# Antibody Fv variants against a Xanthomonas AP2 domain-containing protein

Target sequence: MSDHNISKLESACVVVVRRGGVTRTKQFSYARFGGQRAALREARAWRDSMLDALPPAKRWSGPRPRPLANKRSNQPVGVSEFVGGDGRLRYSVNWVDAEGVSRVKTFSAGDAKSASPEIVRKAERTARRFRRAYEQARKAGTEFDPTQFNDWR

Starting Fv: VH: EVQLVQSGAEVKKPGESLKISCKGSGYTSDPYLLGWVRQMPGKGLEWMGMIIPKFNVIRYSPSFQGQVTISADKSITTAYLQWSSLKASDTAMYYCARMPTRMIKGDGGPWGQGTLVTVSS VL: DIVMTQTPLSSPVTLGQPASISCRSSQSLDYYDGNSYLSWLQQRPGQPPRLLIYKASTRASGVPDRFSGSGAGTDFTLKISRVEAEDVGVYYCMQDRGGPYTFGGGTKVEIK

This is the structural model for those sequences.
């Protein structure tokens, strides 16, 4: 919760805030700021300044009541499994952002012919976790943060 | 103690430029949001816009976008509100205020004492 | 923009009696951190506004405990338990949930 909108990477943290059709992003290098704790402090301050400056998230819509007709996937509503033209196996999740814009979050398991079963299972489970968290935020009327799933691998 | 001291009252003619100031003291270098607020004679408060000097974040209310310029000089902890061409309808009291936002641990406040701007022929 | 609606417009009160001011927002001011981003300001005659309450219910430093704020979501109340002569002025609610910030129309408290 305190790290809402913040992705922690190996050498930096990255803040992403989307509001009013605008995306604000900033990276905070651990080396530049004298360590992870100091970088996170700066990242939280920057995030909070964006949240104060930009409009609040729009109200969410209710969840879809049922699967779309002719869906052939074994995945839950809003999750798709497919292999793209590039041969990569993907799990994609439909969701609506704070501005009411339809979005797709994709978890790639890599080349479908050679992807490890472990990565495939993890990509699938992460996509399902993403969808459940999204549905829960919609039902509760609260803001959904898609970045909490960025470090899934 | 945190204080905001604004520049003195101004009497101007339509078409003239003006830059008023809001100097802070008693701050640490922690981030803060400074708002500019207009109060027309006998009327309520109107949010004009804001600046977060640490990150140079500037935002205007839609009705003030393009009408004024908000800026800051961090080296002297001073924020500015500026018109390139004043109108008689700009006659008002103008306040700066430190806002009680997520960014600060303590209270928001204070408010500046106000700068009365009178624009008349 | 979030519209803030204040009632009443004027609140004449007898010294020592309570006063209650209502503020309603056009959308929720609640946030994930458990706070409601609603502030109350006091403007005495001829003076700049002064912060009384922030985050719906937290009194600012130096504000007497006869002032209390309550509410969440879209409905908020400022109460003065015993009105004193120095409490005369105009009271504003303000949302600081997100930009642009917006004010209520104000409530004039006066002694009758």
């Amino acid at each position: 919760m305190s790290d809402h909108n913040i992705s922690k990477l190996e050498s930096a943290c990255v803040v992403v805030v989307r509001r009013g059709g605008v995306t604000r992003t900033k990276q905070f290098s651990y080396a530049r700021f004298g360590g992870q704790r100091a970088a996170l402090r700066e990242a939280r301050a920057w995030r909070d300044s964006m949240l104060d400056a930009l409009p609040p998230a729009k109200r969410w819509s209710g969840p879809r009541p049922r699967p779309l007709a002719n869906k052939r996937s074994n995945q839950p509503v809003g999750v798709s499994e497919f292999v793209g033209g590039d041969g990569r196996l993907r799990y994609s999740v439909n969701w609506v952002d704070a501005e009411g814009v339809s979005r797709v979050k994709t978890f790639s398991a890599g080349d479908a012919k050679s992807a490890s079963p472990e990565i495939v299972r993890k990509a699938e489970r992460t996509a399902r976790r993403f969808r459940r968290a999204y549905e829960q935020a919609r039902k509760a009327g609260t803001e959904f943060d898609p970045t909490q799933f960025n470090d899934w691998r | 103690e945190v204080q905001l001291v604004q520049s003195g009252a101004e009497v101007k003619k339509p078409g003239e430029s003006l830059k008023i100031s809001c100097k802070g003291s008693g701050y640490t270098s922690d981030p803060y949001l400074l708002g500019w607020v207009r109060q027309m004679p006998g009327k309520g408060l109107e949010w004009m816009g804001m600046i977060i000097p640490k990150f140079n974040v500037i935002r205007y209310s839609p009705s003030f976008q393009g009408q004024v310029t908000i800026s800051a000089d961090k080296s002297i902890t001073t924020a500015y509100l500026q018109w390139s061409s004043l109108k008689a309808s700009d006659t008002a009291m103008y306040y700066c205020a430190r806002m009680p936002t997520r960014m600060i641990k303590g209270d928001g406040g204070p408010w500046g004492q106000g700068t009365l701007v009178t624009v008349s022929s | 923009d979030i519209v803030m609606t204040q009632t009443p417009l004027s609140s004449p009160v007898t010294l020592g009696q309570p006063a209650s001011i209502s503020c309603r927002s056009s959308q929720s001011l609640d946030y994930y951190d458990g706070n409601s981003y609603l502030s109350w300001l006091q403007q005495r005659p001829g003076q700049p506004p002064r912060l009384l309450i922030y985050k719906a219910s937290t009194r600012a430093s130096g504000v007497p405990d006869r002032f209390s704020g309550s509410g969440a979501g879209t409905d908020f109340t400022l109460k003065i338990s015993r009105v004193e002569a120095e409490d005369v002025g105009v009271y504003y609610c303000m949302q600081d949930r997100g930009g642009p910030y917006t004010f209520g129309g104000g409530t004039k408290v006066e002694i009758k």

The site on the AP2 domain-containing protein centred on a helical stretch from Glu42 to Ala53, with the loop after it and a second loop around Glu143. Binder residues are marked HC (heavy chain) or LC (light chain), and unmarked residues belong to the target. Numbering runs sequentially along each chain.

All structures and binding effects here were computed rather than measured, so they are best read as plausible estimates. Each round mutated the best design so far, called the reference, and was compared with it.

## The helix face and its light-chain border

Round 1 combined HC Arg59Met with LC Gly98Lys. The arginine had rested on Ala53, near the like charge of Arg24, while the glycine had grazed Leu51, Asp52, Leu54 and Pro56. The pair was predicted to be severely damaging. No reliable binding pose emerged, and neither mutation could be singled out.

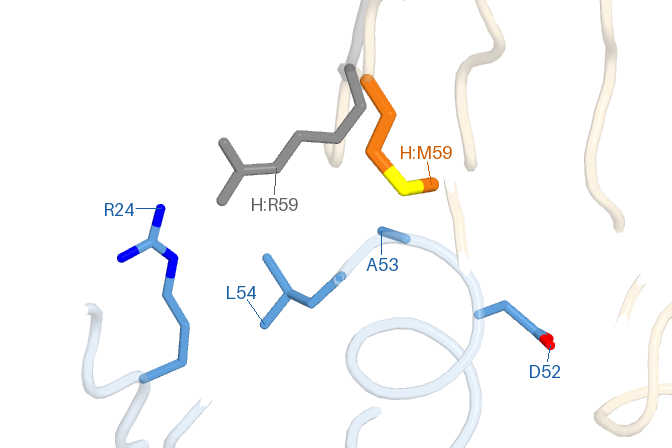
HC Arg59Met overlaid on the reference pose, with the old side chain in gray, the new one in orange, and target Arg24, Asp52, Ala53 and Leu54 in blue. Dashes in these pictures mark polar contacts in a single prediction; a bond that most other predictions lack is treated as absent in the text.

In round 2, HC Phe55Leu replaced a ring that lay against Ala45, Trp46 and Ser49. This alone was predicted to be very damaging. The complex could no longer be modelled with confidence, suggesting that hydrophobicity was not enough and that the broad, flat ring mattered.

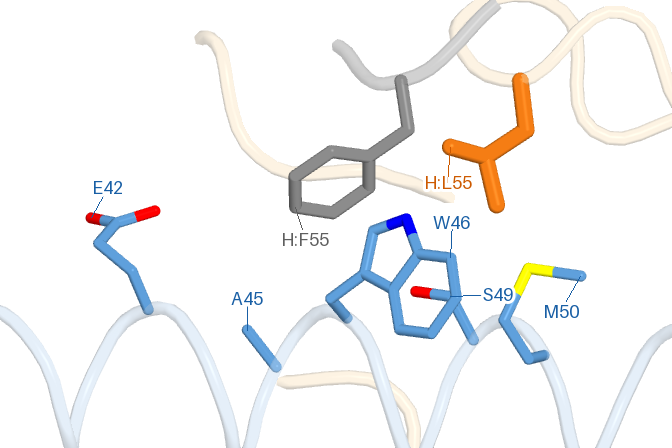
HC Phe55Leu beside target Ala45, Trp46 and Ser49.

Round 3 paired HC Val57Ile, at a contact with Met50, and LC Arg97Tyr, at a contact with Pro56. The combination was predicted to be advantageous and became the reference. The isoleucine reached Ser49 as well as Met50, and the tyrosine kept Pro56 while hydrogen bonding to Arg19 and Glu143. LC Gln27 also gained a hydrogen bond to the Ala57 backbone. Fuller packing and the removal of a positive charge near Arg19 may both have helped, but their effects were not separated.

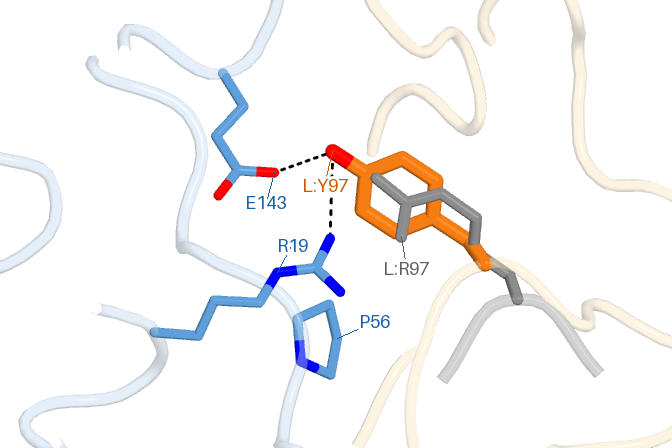
LC Arg97Tyr with target Arg19, Pro56 and Glu143.

HC Phe55Tyr and LC Tyr32Gly followed in round 4. The phenylalanine had covered Ala45, Trp46 and Ser49, and the LC tyrosine had touched Met1 and His4. Together they were predicted to be damaging. HC Tyr55 lost Ala45 and the glycine only brushed His4, although HC Pro31 picked up Ala45 and LC Tyr31 reached Asn5 and Glu143. Either the added hydroxyl or the missing LC ring could have been responsible.

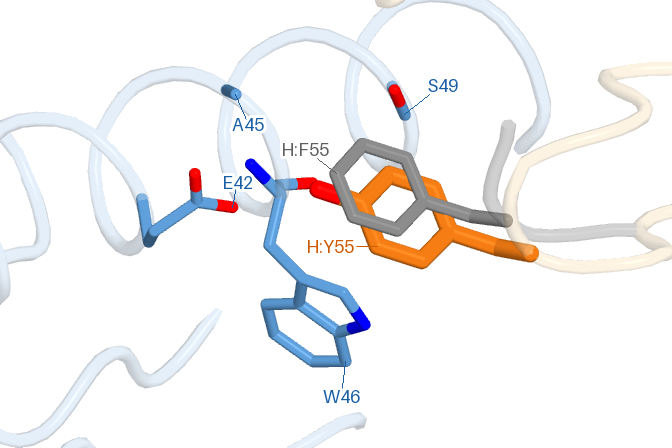
HC Phe55Tyr near target Glu42, Ala45, Trp46 and Ser49.

Round 5 made HC Ile52Val and HC Arg102Gly. The isoleucine had sat on Ser49. The arginine had lain along Asp48, Leu51 and Asp52, with a salt bridge to Asp52 and a hydrogen bond to the Leu51 backbone. The predicted effect was damaging. Valine still touched Ser49, but glycine retained only a backbone hydrogen bond to Asp52. The lost arginine contacts seemed the likelier cause, though the valine was not tested alone.

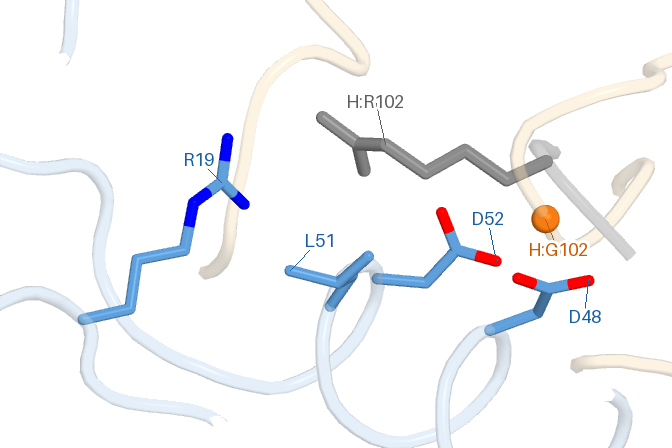
HC Arg102Gly with target Arg19, Asp48, Leu51 and Asp52.

In round 6, LC Asp30Thr changed a residue that scarcely reached Thr142. It was predicted to be tolerated, with no clear gain, and was not kept. The threonine settled against Thr142, while other contacts were gained and lost, perhaps cancelling out.

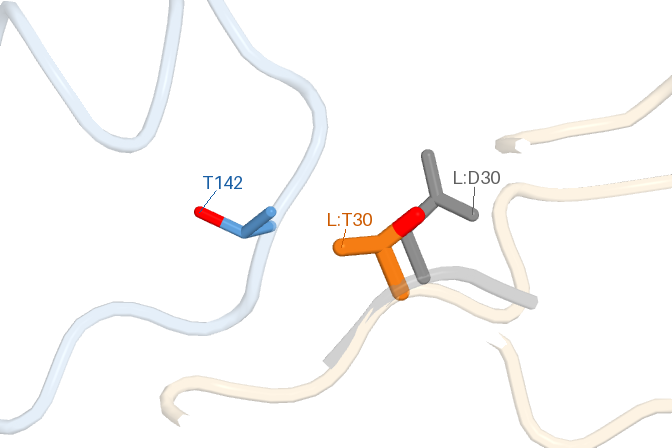
LC Asp30Thr next to target Thr142.

Round 7 tested HC Ile52Leu at the contact with Ser49. Conservative as it looked, the swap was predicted to be highly damaging and left no dependable pose. Isoleucine and valine both branch at the beta carbon, whereas leucine branches farther out, so this spot may have been sensitive to shape.

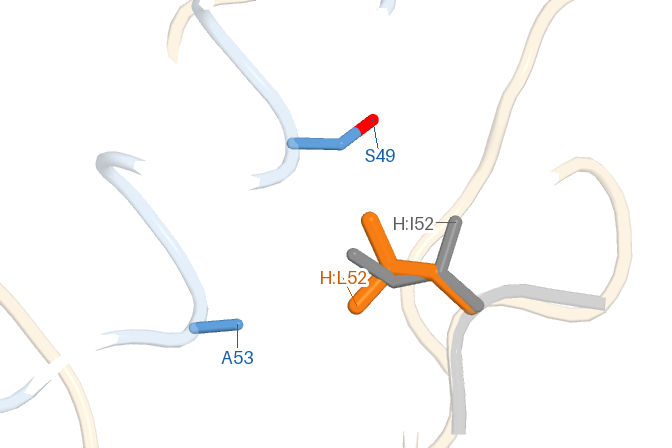
HC Ile52Leu overlaid on the reference pose, with target Ser49 and Ala53.

Round 8 brought HC Phe55Ile, at the patch of Ala45, Trp46 and Ser49, together with HC Arg59Ile, over Ala53. This variant was predicted to be damaging. HC Ile59 kept Ala53, but HC Ile55 missed Ala45, and the salt bridge from HC Lys54 to Glu42 disappeared. Poorer coverage of the helix was a plausible cause, though the contacts did not explain why this pair fared less badly than HC Phe55Leu.

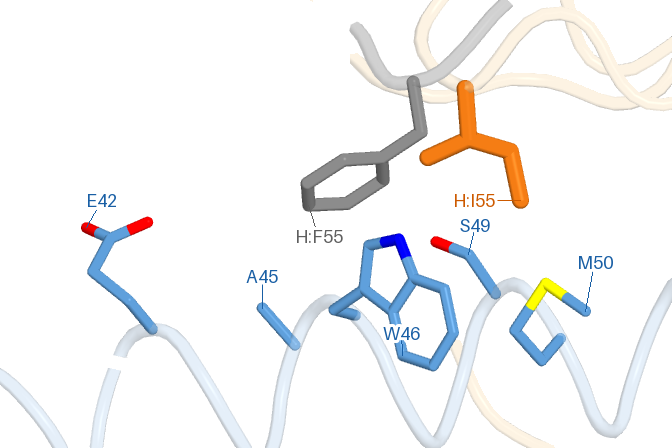
HC Phe55Ile beside target Glu42, Ala45, Trp46 and Ser49.

## The helix end and the Trp46 patch

Round 9 introduced LC Gly99Ile, where the glycine had made backbone-to-backbone hydrogen bonds with Asp52 and Leu54. The mutation was predicted to be strongly advantageous and was carried forward. The pose shifted, and the isoleucine traded those bonds for packing against Ala53. HC Arg59 and HC Arg102 gained hydrogen bonds to the backbones of Ala53 and Leu54, respectively, and HC Pro31 met Ala45. HC Arg102 also left the vicinity of the positive Arg19. The benefit probably reflected this wider reseating as well as the new hydrophobic contact.

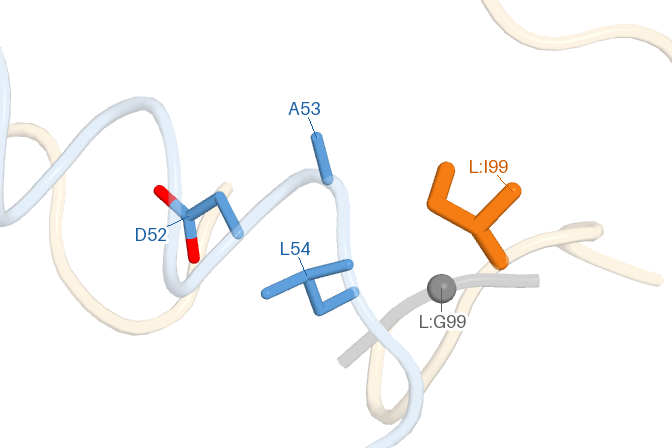
LC Gly99Ile with target Asp52, Ala53 and Leu54.

HC Phe55Pro, in round 10, altered the residue still spanning Ala45, Trp46 and Ser49. It was predicted to be severely damaging, and no trustworthy pose was found. Proline lacks both the aromatic surface and a backbone NH, so it may have distorted the loop as well as uncovering the patch.

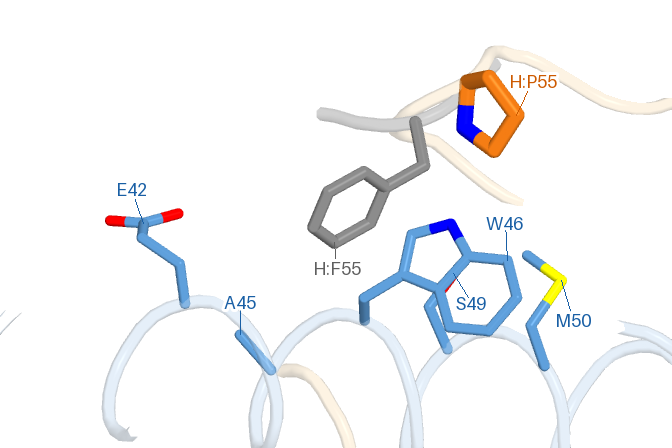
HC Phe55Pro near target Ala45, Trp46 and Ser49.

Round 11 made LC Tyr97Phe, at a tyrosine that by then contacted only Pro56. The change was predicted to be neutral, and the reference kept tyrosine. Phenylalanine met Pro56 too, implying that the hydroxyl added little in this pose.

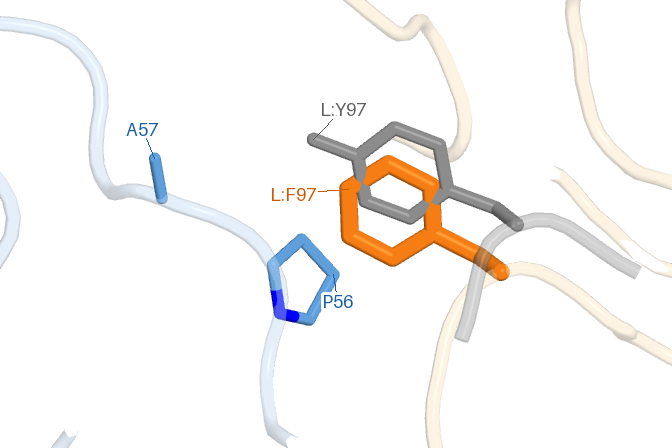
LC Tyr97Phe beside target Pro56 and Ala57.

Round 12 placed charges at two aromatic positions through HC Phe55Glu and LC Tyr32Arg. The first ring had covered the Trp46 patch, and the second had leaned on Thr142 and Glu143. The predicted result was very damaging, with no reliable complex. Glutamate on a largely nonpolar patch near Glu42 was probably unfavorable, but the arginine's share remained unknown.

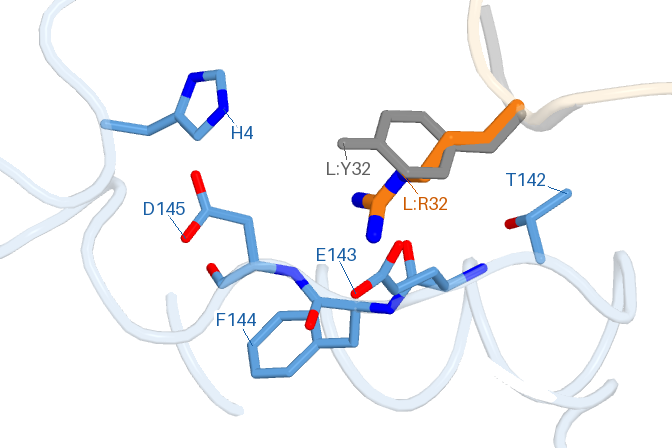
LC Tyr32Arg overlaid on the reference pose, with target His4, Thr142, Glu143, Phe144 and Asp145.

## Along the helix to the Pro56 loop

In round 13, HC Ile104Leu changed a residue that touched Asp48 and Ser49 and hydrogen bonded to Asp52 through its backbone. Leucine was predicted to be tolerated, without benefit, and was not adopted. It preserved those contacts, so the exact branching appeared to matter less here than at HC Ile52.

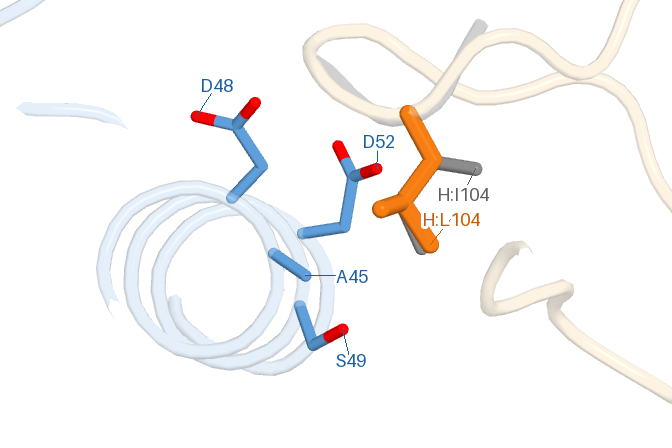
HC Ile104Leu, with the old binder overlaid on the new pose, near target Asp48, Ser49 and Asp52.

Round 14 combined LC Tyr31Ile and LC Gly98Asp. Both old residues had only skimmed Pro56, and the tyrosine had also grazed Glu143. Predicted to be advantageous, the pair entered the reference. The isoleucine now packed against Pro56 and the aspartate against Pro55 and Pro56, while LC Tyr32 gained Ala57. A closer fit around the rigid prolines was the likely reason, though neither mutation could be credited alone.

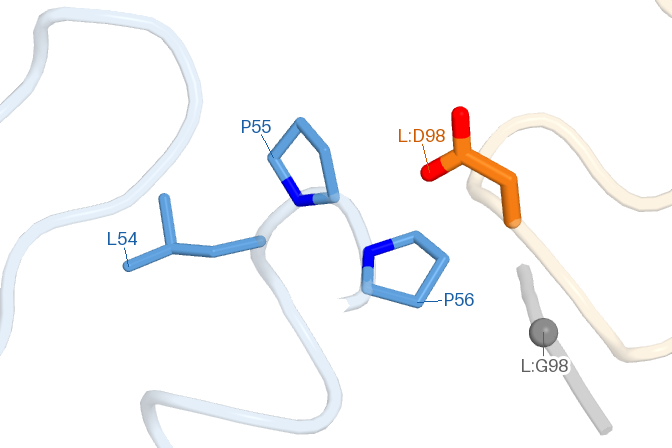
LC Gly98Asp with target Leu54, Pro55 and Pro56.

Round 15 tried HC Phe55Asn at the contact with Ala45, Trp46 and Ser49. It was predicted to be highly damaging. Asparagine hydrogen bonded to Ser49 but gave up Ala45 and Trp46, and the polar bond apparently could not replace that nonpolar packing.

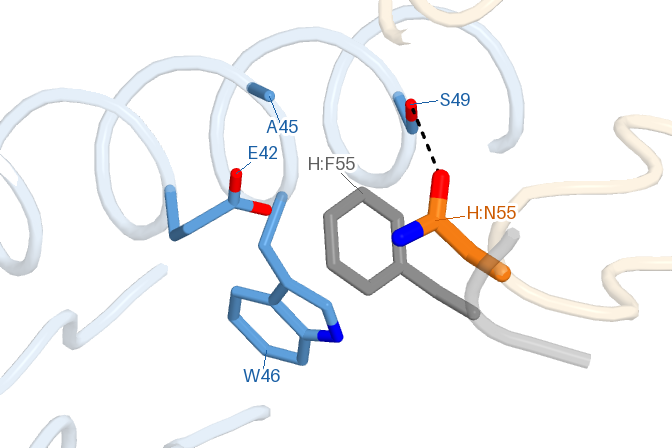
HC Phe55Asn beside target Ala45, Trp46 and Ser49.

In round 16, HC Arg102Leu replaced a side chain that lay against Asp52 and Pro56 and hydrogen bonded to the backbones of Leu51 and Leu54. A severely damaging effect was predicted, and the binder could not be placed with confidence. A leucine side chain cannot donate hydrogen bonds, which probably mattered among the exposed carbonyls at the helix end.

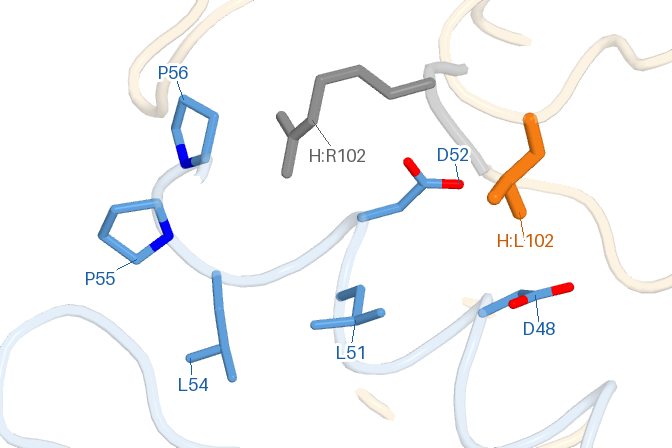
HC Arg102Leu overlaid on the reference pose, with target Leu51, Asp52, Leu54 and Pro56.

Round 17 joined HC Arg102Phe, at the same contacts around the helix end, with LC Tyr97Gln, where the ring had rested on Pro56. These mutations were predicted to be very damaging and gave no dependable pose. Losing the arginine's hydrogen bonds may have sufficed, although removing the LC ring could have added to the cost.

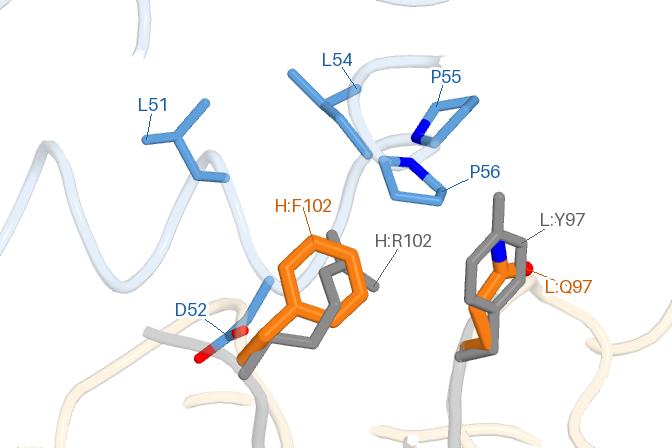
HC Arg102Phe and LC Tyr97Gln overlaid on the reference pose, with target Leu51, Asp52, Leu54, Pro55 and Pro56.

## The whole interface

The best design was the round 14 variant, carrying HC Val57Ile, LC Tyr31Ile, LC Arg97Tyr, LC Gly98Asp and LC Gly99Ile. It was predicted to be far better than the starting Fv, and its interface was modelled with confidence.

Its sequence: VH: EVQLVQSGAEVKKPGESLKISCKGSGYTSDPYLLGWVRQMPGKGLEWMGMIIPKFNIIRYSPSFQGQVTISADKSITTAYLQWSSLKASDTAMYYCARMPTRMIKGDGGPWGQGTLVTVSS VL: DIVMTQTPLSSPVTLGQPASISCRSSQSLDIYDGNSYLSWLQQRPGQPPRLLIYKASTRASGVPDRFSGSGAGTDFTLKISRVEAEDVGVYYCMQDYDIPYTFGGGTKVEIK

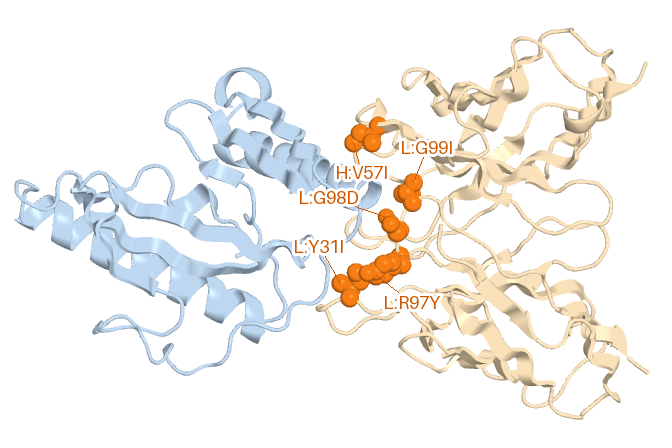
The final complex, with the target in pale blue, the binder in pale orange and side chains that differ from the start as orange spheres.

The predictions favored a binder that covered the helix with well-fitted nonpolar side chains: HC Phe55 over Ala45, Trp46 and Ser49, beta-branched HC Ile52 on Ser49, and LC Ile99 on Ala53. At the helix end they favored HC Arg102 as a hydrogen bond donor, with the surrounding HC backbone holding Asp52. HC Ile57 on Met50, and LC Ile31, LC Tyr97 and LC Asp98 around Pro56, were supported only through paired mutations.

There was latitude for phenylalanine at LC 97, leucine at HC 104 and threonine at LC 30. The predictions argued against leucine at HC 52 and against replacing HC Phe55 or HC Arg102, where every variant tried, alone or in a pair, fared worse.